# Fitting an antibody to a helix of leucines and lysines

A surface that mixes greasy and charged side chains asks a binder to cover hydrocarbon without stranding a charge away from water. The site here, on a co-chaperone DjlA N-terminal domain-containing protein from Winogradskyella, posed that problem along a helix and the loop leading into it. The binder was an antibody Fv. All structures and outcomes were computed, and none was measured in the laboratory.

Target: MTVALLQHISYLFYAIAKADNTLSMDEYRSLTEILKRHWTSLDEEQIEVITTQFNALQKANRSPESCFDAFIAYVHQHPEEFTKALRTLLLRSANKIAYAFAKMSKNELHYIAKLSLEFKKINT

Starting antibody: VH: EVQLVESGGGLVQPGRSLRLSCAASGFTFDYHIMHWVRQVPGKGLEWVSGINNNGLLTGYVKSVKGRFTISRDNAKNSLYLQMNSLRAEDTALYYCVKDPDLVTGTDYDVSWGQGTLVTVSS VL: DIQMTQSPSTLSASVGDRVTITCRASQSINDDLAWYQQKPGKAPKFLIYKASNLHRGTPSRFSGSGDGTEFSLTISSLQPDDFATYYCLEDKYLALTFGQGTKVEIK

A model of the two together, with the target as the first chain:
Amino acid sequence: MTVALLQHISYLFYAIAKADNTLSMDEYRSLTEILKRHWTSLDEEQIEVITTQFNALQKANRSPESCFDAFIAYVHQHPEEFTKALRTLLLRSANKIAYAFAKMSKNELHYIAKLSLEFKKINT
Amino acid sequence: EVQLVESGGGLVQPGRSLRLSCAASGFTFDYHIMHWVRQVPGKGLEWVSGINNNGLLTGYVKSVKGRFTISRDNAKNSLYLQMNSLRAEDTALYYCVKDPDLVTGTDYDVSWGQGTLVTVSS
Amino acid sequence: DIQMTQSPSTLSASVGDRVTITCRASQSINDDLAWYQQKPGKAPKFLIYKASNLHRGTPSRFSGSGDGTEFSLTISSLQPDDFATYYCLEDKYLALTFGQGTKVEIK
């Protein structure tokens, strides 16, 4: 996976994690565990690209909506990078972020719903 | 016009299975969370199960976990509840319920079907 | 899991009375609370969404208030059509949680 793809994946994860406007150290730790457990094709440097970008977005206090829109814009520009396997992994990771942080609120489910519909538009 | 039509209820013995179906029309089905809600006649409402728009996230009331499975087929605009190992306390009227629009945020309506009766007795 | 505690369980009132039903959540649900009316043999009827917004067709004598953990439904002047069971519903999350219901009976 390219650095650009990994950085845009962190926009998505940040948007979901920040949807209720709180993000704790326990939630950050849970993101790292999700990546290590489910993103087994990534090495430690690639995981660090995601977590470094995520932390930068948090320090900048970026809005969830702006980050989600940036991710979706990247999907539209690079639909070939979003294989069926990657789309499935992203949707499952998004669900686990929403679930693991004890906030299955409809604010989080809103972004997951929009994500699933955008991925449905990809022909592969 | 929103329509939710439940089917598959009936009289069954304890330990048997039933599959409930809900045919949905009049809205964009895969924009919505869907639910099963049950009610024993003369008693309160109980949420049984819910499923998100893409089918990947499900929830269950504690008393049915491991016995009931919610699913959806977005190509057929259909919601399902597989009910295994039925017990007398599962006897109720089962409603299919449409949650508000999750995608656009412009529809706050919750819609209910008329329900399908499940009776579990020897 | 969220617990919703509704009170009273039964309320006796006369036509013209002002009645208030309360609902308490075990944790904050912001304003993600709905109110439903149900008559025997009928599906529940949607009255109020987001704690205080009247659904279309809900008479103006109904009002809702609250946010966080404490909510109320008020009927300013009870009418014969209002004798029914009322439920609060937490709808912030995937899982829905109903209150136990309040039966409003004729005195």

Numbering runs sequentially along each chain. Antibody residues are labelled heavy or light, and all others belong to the target. Each variant was built on, and compared with, the best design so far, called the incumbent.

## 1. Heavy N53L

Predicted affinity after heavy N53L stood below the incumbent's. In CDR-H2, heavy Asn53 had rested against Ala113 and hydrogen-bonded to Ser116. Leucine kept the alanine contact but had no polar group to offer the serine, which probably explains the loss.

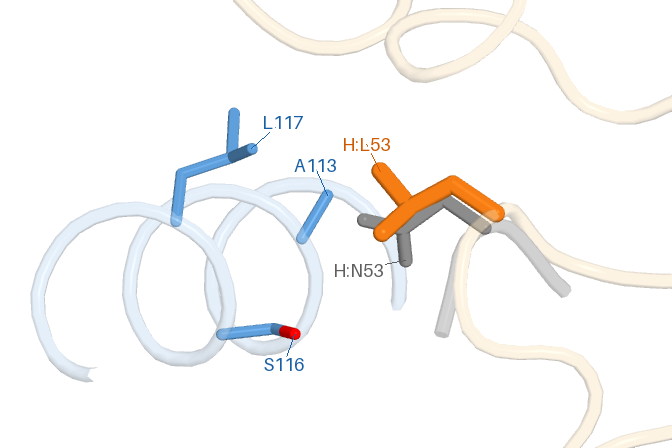
Heavy N53L near Ala113, Ser116 and Leu117, with the old side chain gray, the new one orange and target residues blue. Each close-up shows one of several predicted models, with close polar atoms joined by dashes; a bond that most other predictions lack is treated as absent in the text.

## 2. Heavy D30S, Y31I and V103F

Together, heavy D30S, Y31I and V103F were predicted to make a far poorer binder. Heavy Asp30 had formed a salt bridge with Lys120, while heavy Tyr31 and Val103 both met Leu117. The variant could not be docked reliably, leaving the lost charge and the reshaped hydrophobic side chains all under suspicion.

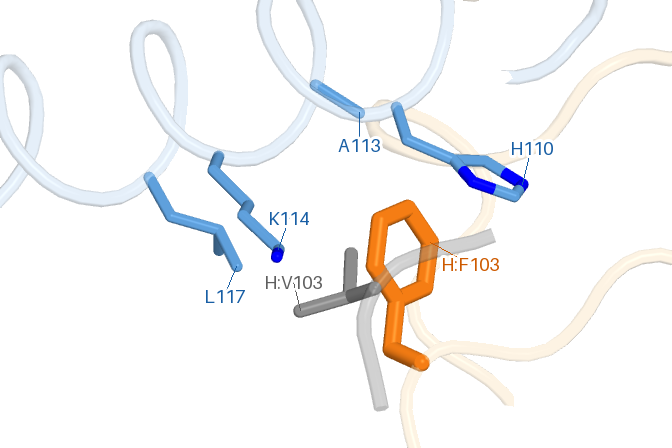
Heavy V103F near His110, Ala113, Lys114 and Leu117.

## 3. Heavy V103P

Heavy V103P severely compromised the modelled affinity. In CDR-H3, heavy Val103 had touched Leu117 and made a backbone hydrogen bond to His110. Proline lacks an amide hydrogen and restricts the backbone, so it may have distorted the loop, though no dependable complex emerged to show this.

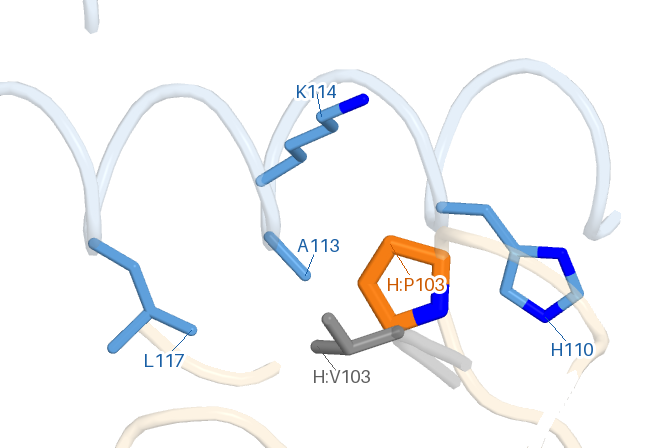
Heavy V103P beside His110, Ala113 and Leu117.

## 4. Heavy I33Y

The predicted change in binding for heavy I33Y was a large decrease. Heavy Ile33, in CDR-H1, had lain against Lys106, whose long hydrocarbon stem suits an aliphatic neighbour. With tyrosine the antibody's placement became uncertain, perhaps because the ring needed more room.

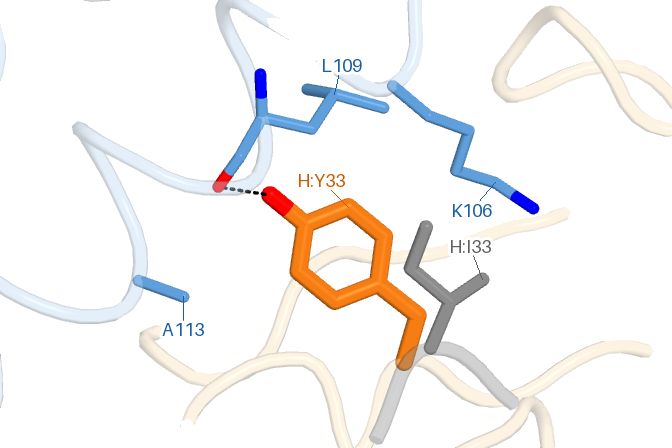
Heavy I33Y near Lys106, Leu109 and Ala113.

## 5. Heavy N54L

After heavy N54L, computed affinity fell short of the incumbent's. Leucine touched Ser116, as asparagine had. Elsewhere, heavy Ile33 reached Leu109 and heavy Asn52 hydrogen-bonded to Asn95, but heavy Leu102 lost its side-chain contact with His110. These mixed shifts offered no clear explanation, although a serine gives leucine little hydrophobic surface to bury.

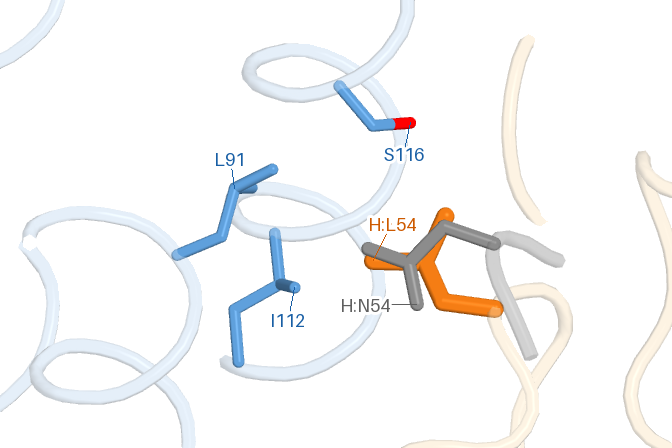
Heavy N54L near Leu91, Ile112 and Ser116.

## 6. Heavy L56N, heavy L102Q and light Y93W

Combining heavy L56N, heavy L102Q and light Y93W left a much weaker predicted binder. Heavy Leu56 had met Leu91, heavy Leu102 had covered Leu109, His110 and Ala113, and light Tyr93 had lain over Met104 and Ser105. No trustworthy arrangement was found. Putting a polar amide on the helix's hydrophobic face was a plausible cause, but it was not tested alone.

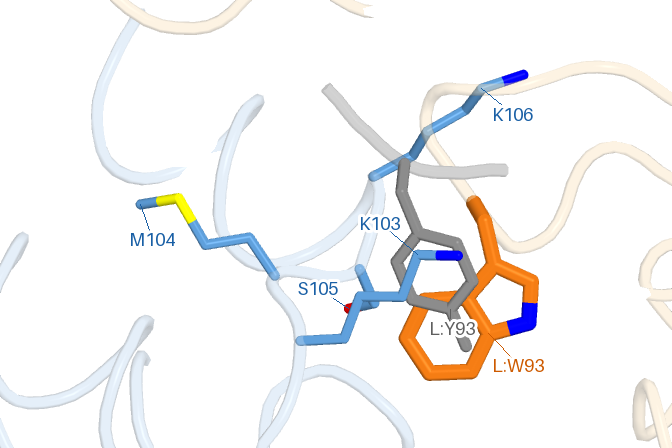
Light Y93W near Lys103, Met104, Ser105 and Lys106.

## 7. Light L94A

Introducing light L94A sharply reduced the expected affinity. In CDR-L3, light Leu94 had contacted Leu109 and shared a backbone hydrogen bond with Met104. Alanine can make the same backbone bond, so the missing bulk may have mattered, either against the target or in supporting the loop. The modelled complex was too uncertain to tell.

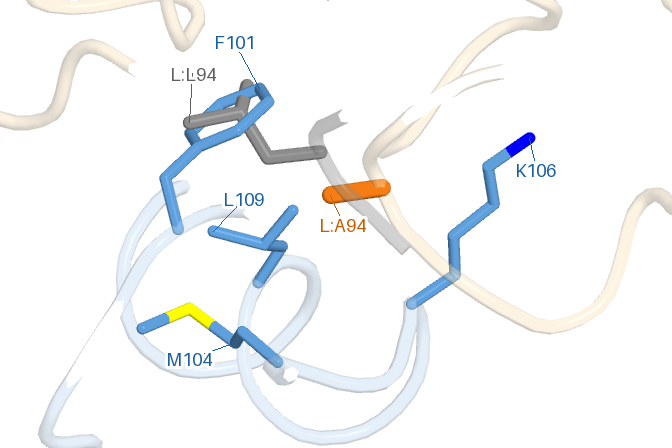
Light L94A near Phe101, Met104, Lys106 and Leu109.

## 8. Heavy V103L

For heavy V103L, the computed effect on binding was a decrease. Leucine still reached Leu117, but the backbone hydrogen bond to His110 disappeared, as did the neighbouring heavy Leu102's side-chain contact with that histidine. Valine's compact, branched shape seemed to seat the loop better than either leucine or proline.

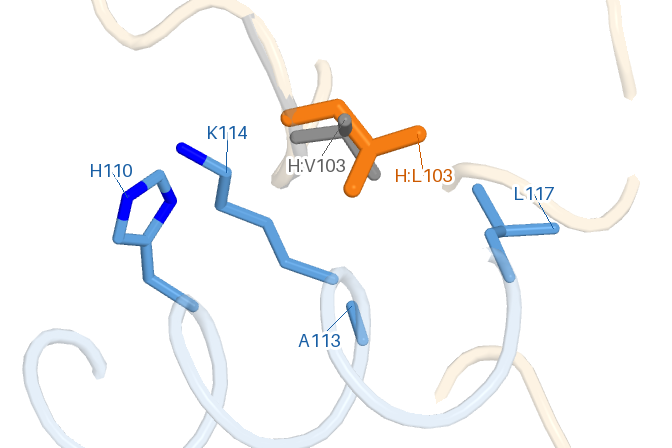
Heavy V103L beside His110, Ala113 and Leu117.

## 9. Light L96I

With light L96I, predicted affinity came in below the incumbent's. Light Leu96, in CDR-L3, had only grazed Lys106, and isoleucine made no lasting contact with the target. So small a difference hardly explained the result, though moving the branch point may have disturbed packing within the antibody.

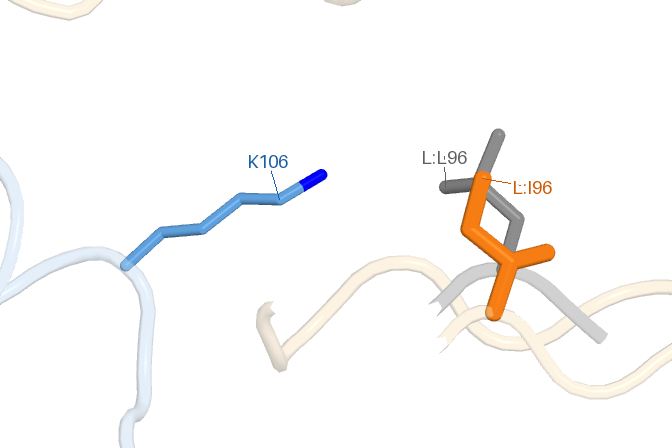
Light L96I near Lys106.

## 10. Heavy N52L

Heavy N52L was predicted to make the antibody a better binder. Heavy Asn52 had merely brushed Ile112, whereas leucine settled against both Ile112 and Leu109. Next door, heavy Asn53 gained a hydrogen bond to the Ala113 backbone.

The same substitution had lowered predicted affinity at heavy positions 53 and 54, both beside Ser116. Here it replaced an underused amide facing aliphatic side chains, the likely reason for the difference. This variant became the incumbent.

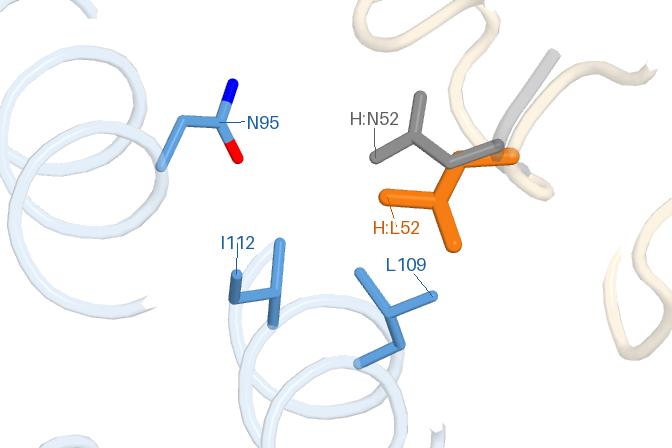
Heavy N52L near Asn95, Leu109 and Ile112.

## 11. Heavy H32Y, N53Q and L56G

Heavy H32Y, N53Q and L56G together badly compromised the computed affinity. Heavy His32 had made no persistent target contact, and heavy Leu56 by now only skimmed Asn95. Heavy Asn53 had hydrogen-bonded to Ala113 and Ser116, a geometry that the longer glutamine might not reproduce. Without a credible complex, however, no single mutation could be blamed.

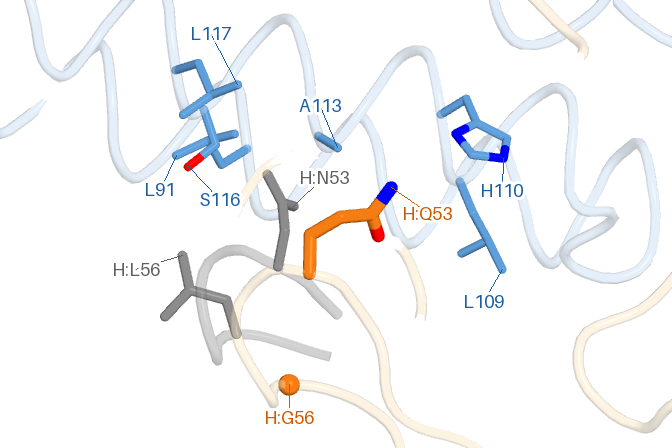
Heavy N53Q and L56G near Leu91, Ala113 and Ser116.

## 12. Heavy Y31D, heavy L52I and light L94V

The predicted result of heavy Y31D, heavy L52I and light L94V was a steep drop in binding. Aspartate put a charge where heavy Tyr31 had covered Leu117. The other mutations moved the branch point closer to the backbone at heavy Leu52, which met Leu109 and Ile112, and at light Leu94, now only faintly touching Met104 and Leu109. The binding geometry was unresolved, and any of these could have contributed.

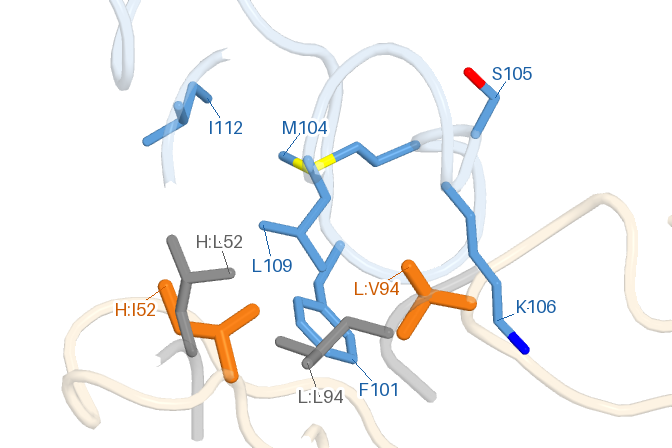
Light L94V and heavy L52I near Met104, Leu109 and Ile112.

## 13. Heavy L56E, P100Y and G105T

Modelled affinity after heavy L56E, P100Y and G105T stood above the incumbent's. In CDR-H3, heavy Pro100 and Gly105 had made no sustained target contact, but tyrosine now lay against Lys106 and threonine against His110. Heavy Glu56 stayed clear of the target, giving up leucine's marginal contact with Asn95.

An aromatic ring is a natural partner for lysine, and threonine offers surface that glycine lacks. The added contacts plausibly helped, although the mutations were never separated. All three were carried forward with heavy N52L.

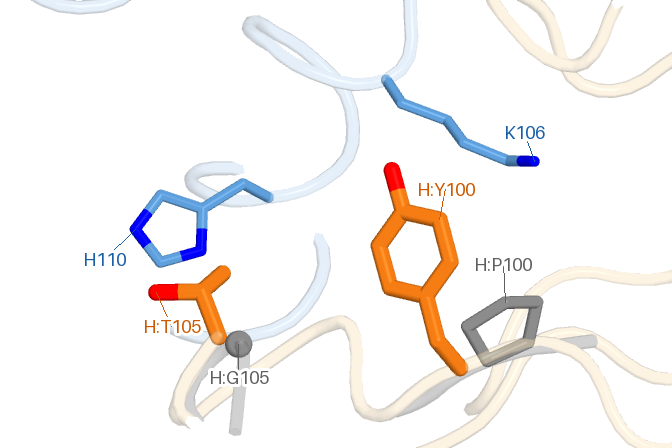
Heavy P100Y and G105T beside Lys106 and His110.

## 14. Heavy L52F, heavy Y100H and light Y93K

Heavy L52F, heavy Y100H and light Y93K were predicted to leave a considerably poorer binder. Phenylalanine extended heavy position 52's reach from Leu109 to Ile112 and Ala113, but heavy Asn53 lost its bond to the Ala113 backbone. Histidine scarcely reached Lys106. Light Lys93 gave up tyrosine's contact with Ser105 and remained against Lys103, a like charge. Crowding, thinner coverage and repulsion were all possible causes.

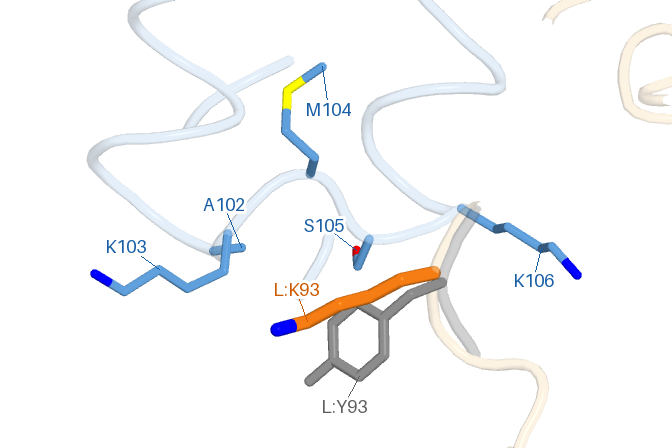
Light Y93K near Lys103, Met104 and Ser105.

## 15. Heavy L102Y

Introduced alone, heavy L102Y greatly weakened the predicted affinity. Heavy Leu102 had nestled among Lys106, Leu109, His110 and Ala113. Tyrosine retained Lys106, Leu109 and the backbone bond to His110, but lost the packing against His110 and Ala113. Heavy Ile33 gained Leu109, while light Lys92 slipped off Ser105. The flat ring apparently fitted this hollow less well than a branched side chain.

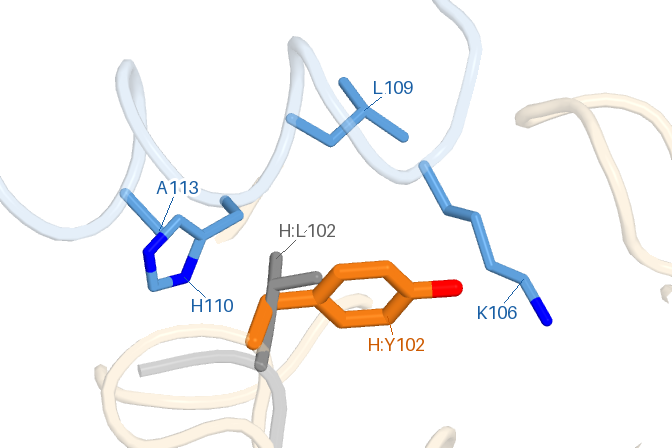
Heavy L102Y among Lys106, Leu109, His110 and Ala113.

## 16. Heavy D30W, N54D and D99E

For heavy D30W, N54D and D99E, the computed change in binding was a large decline. Tryptophan traded the Lys120 salt bridge for packing against Leu117 and Lys120. Heavy Asp54 made only glancing contacts where asparagine had rested on Ser116, and heavy Glu99 preserved the salt bridge to Lys106.

Heavy Leu52 and Leu57 gained contacts, but heavy Tyr100 left Lys106 and light Lys92 left Ser105. The new packing apparently did not compensate, though the cost could not be assigned to one mutation.

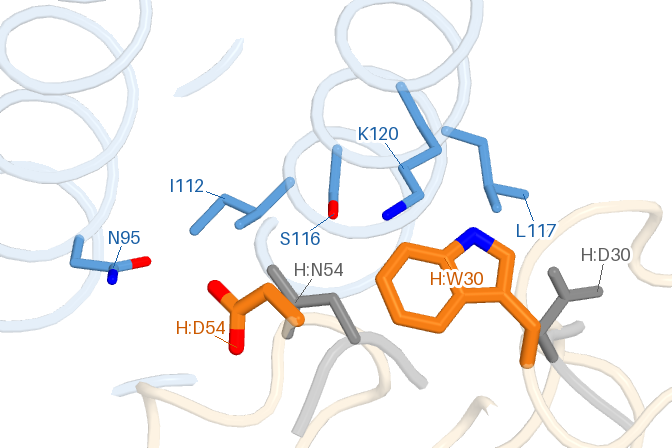
Heavy D30W and N54D near Ser116, Leu117 and Lys120.

## 17. Heavy D99G

Predicted affinity after heavy D99G lay far below the incumbent's. Glycine removed the CDR-H3 salt bridge to Lys106 and made no stable contact of its own. Light Asp32 and Asp91 formed salt bridges with that lysine instead, without rescuing the variant. The position of the charge probably mattered, and glycine may also have loosened the loop.

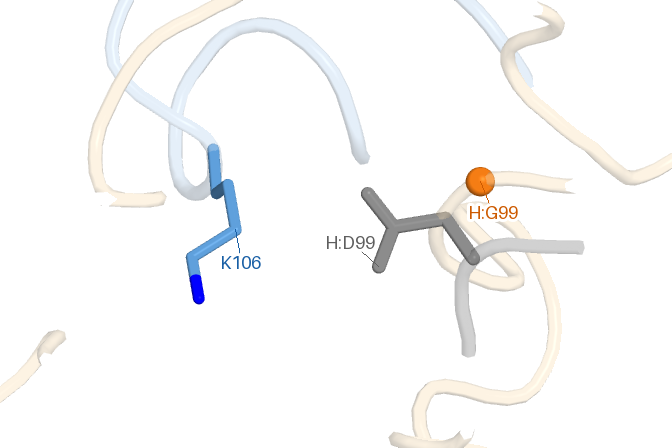
Heavy D99G near Lys106.

## What this target wants

The best design was variant 13, carrying heavy N52L, L56E, P100Y and G105T. It was predicted to bind far better than the starting antibody, with a confidently modelled interface.

Final antibody: VH: EVQLVESGGGLVQPGRSLRLSCAASGFTFDYHIMHWVRQVPGKGLEWVSGILNNGELTGYVKSVKGRFTISRDNAKNSLYLQMNSLRAEDTALYYCVKDYDLVTTTDYDVSWGQGTLVTVSS VL: DIQMTQSPSTLSASVGDRVTITCRASQSINDDLAWYQQKPGKAPKFLIYKASNLHRGTPSRFSGSGDGTEFSLTISSLQPDDFATYYCLEDKYLALTFGQGTKVEIK

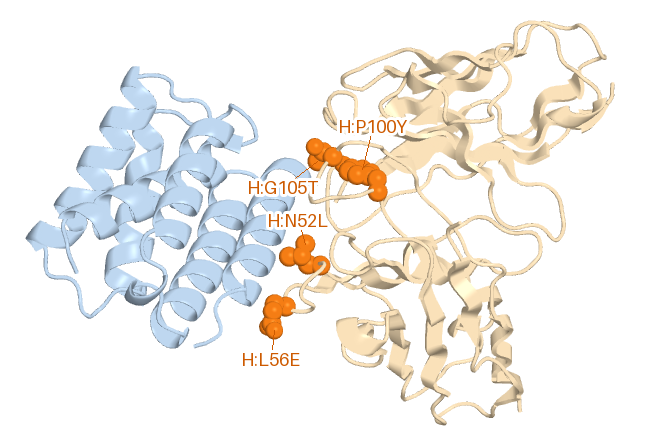
The final complex, with the target pale blue, the antibody pale orange and side chains that differ from the start shown as orange spheres.

The predictions favored aliphatic side chains on the helix's hydrophobic face: leucine at heavy 52 against Leu109, leucine at heavy 102 between Leu109 and Ala113, and valine at heavy 103 against Leu117. Beside Ser116, they preferred asparagine at heavy 53 and 54.

Around Lys106, they favored an acid at heavy 99 and isoleucine at heavy 33, with backbone hydrogen bonds from light Asp91 and Lys92. Heavy Tyr100 on Lys106 and heavy Thr105 on His110 were supported only as part of a group. The best model also paired heavy Asp30 with Lys120 and light Lys92 with Asp20, and laid heavy Tyr31 over Leu117 and light Tyr93 over Lys103 and Ser105, though none of these was tested alone.

The changes to avoid, by these predictions, were tyrosine at heavy 33 or 102, proline or leucine at heavy 103, removal of the heavy 99 acid, and shrinking or reshaping the leucines at light 94 and 96. The favored approach was to keep the existing charge pairs and add well-fitting surface where a residue had been doing little.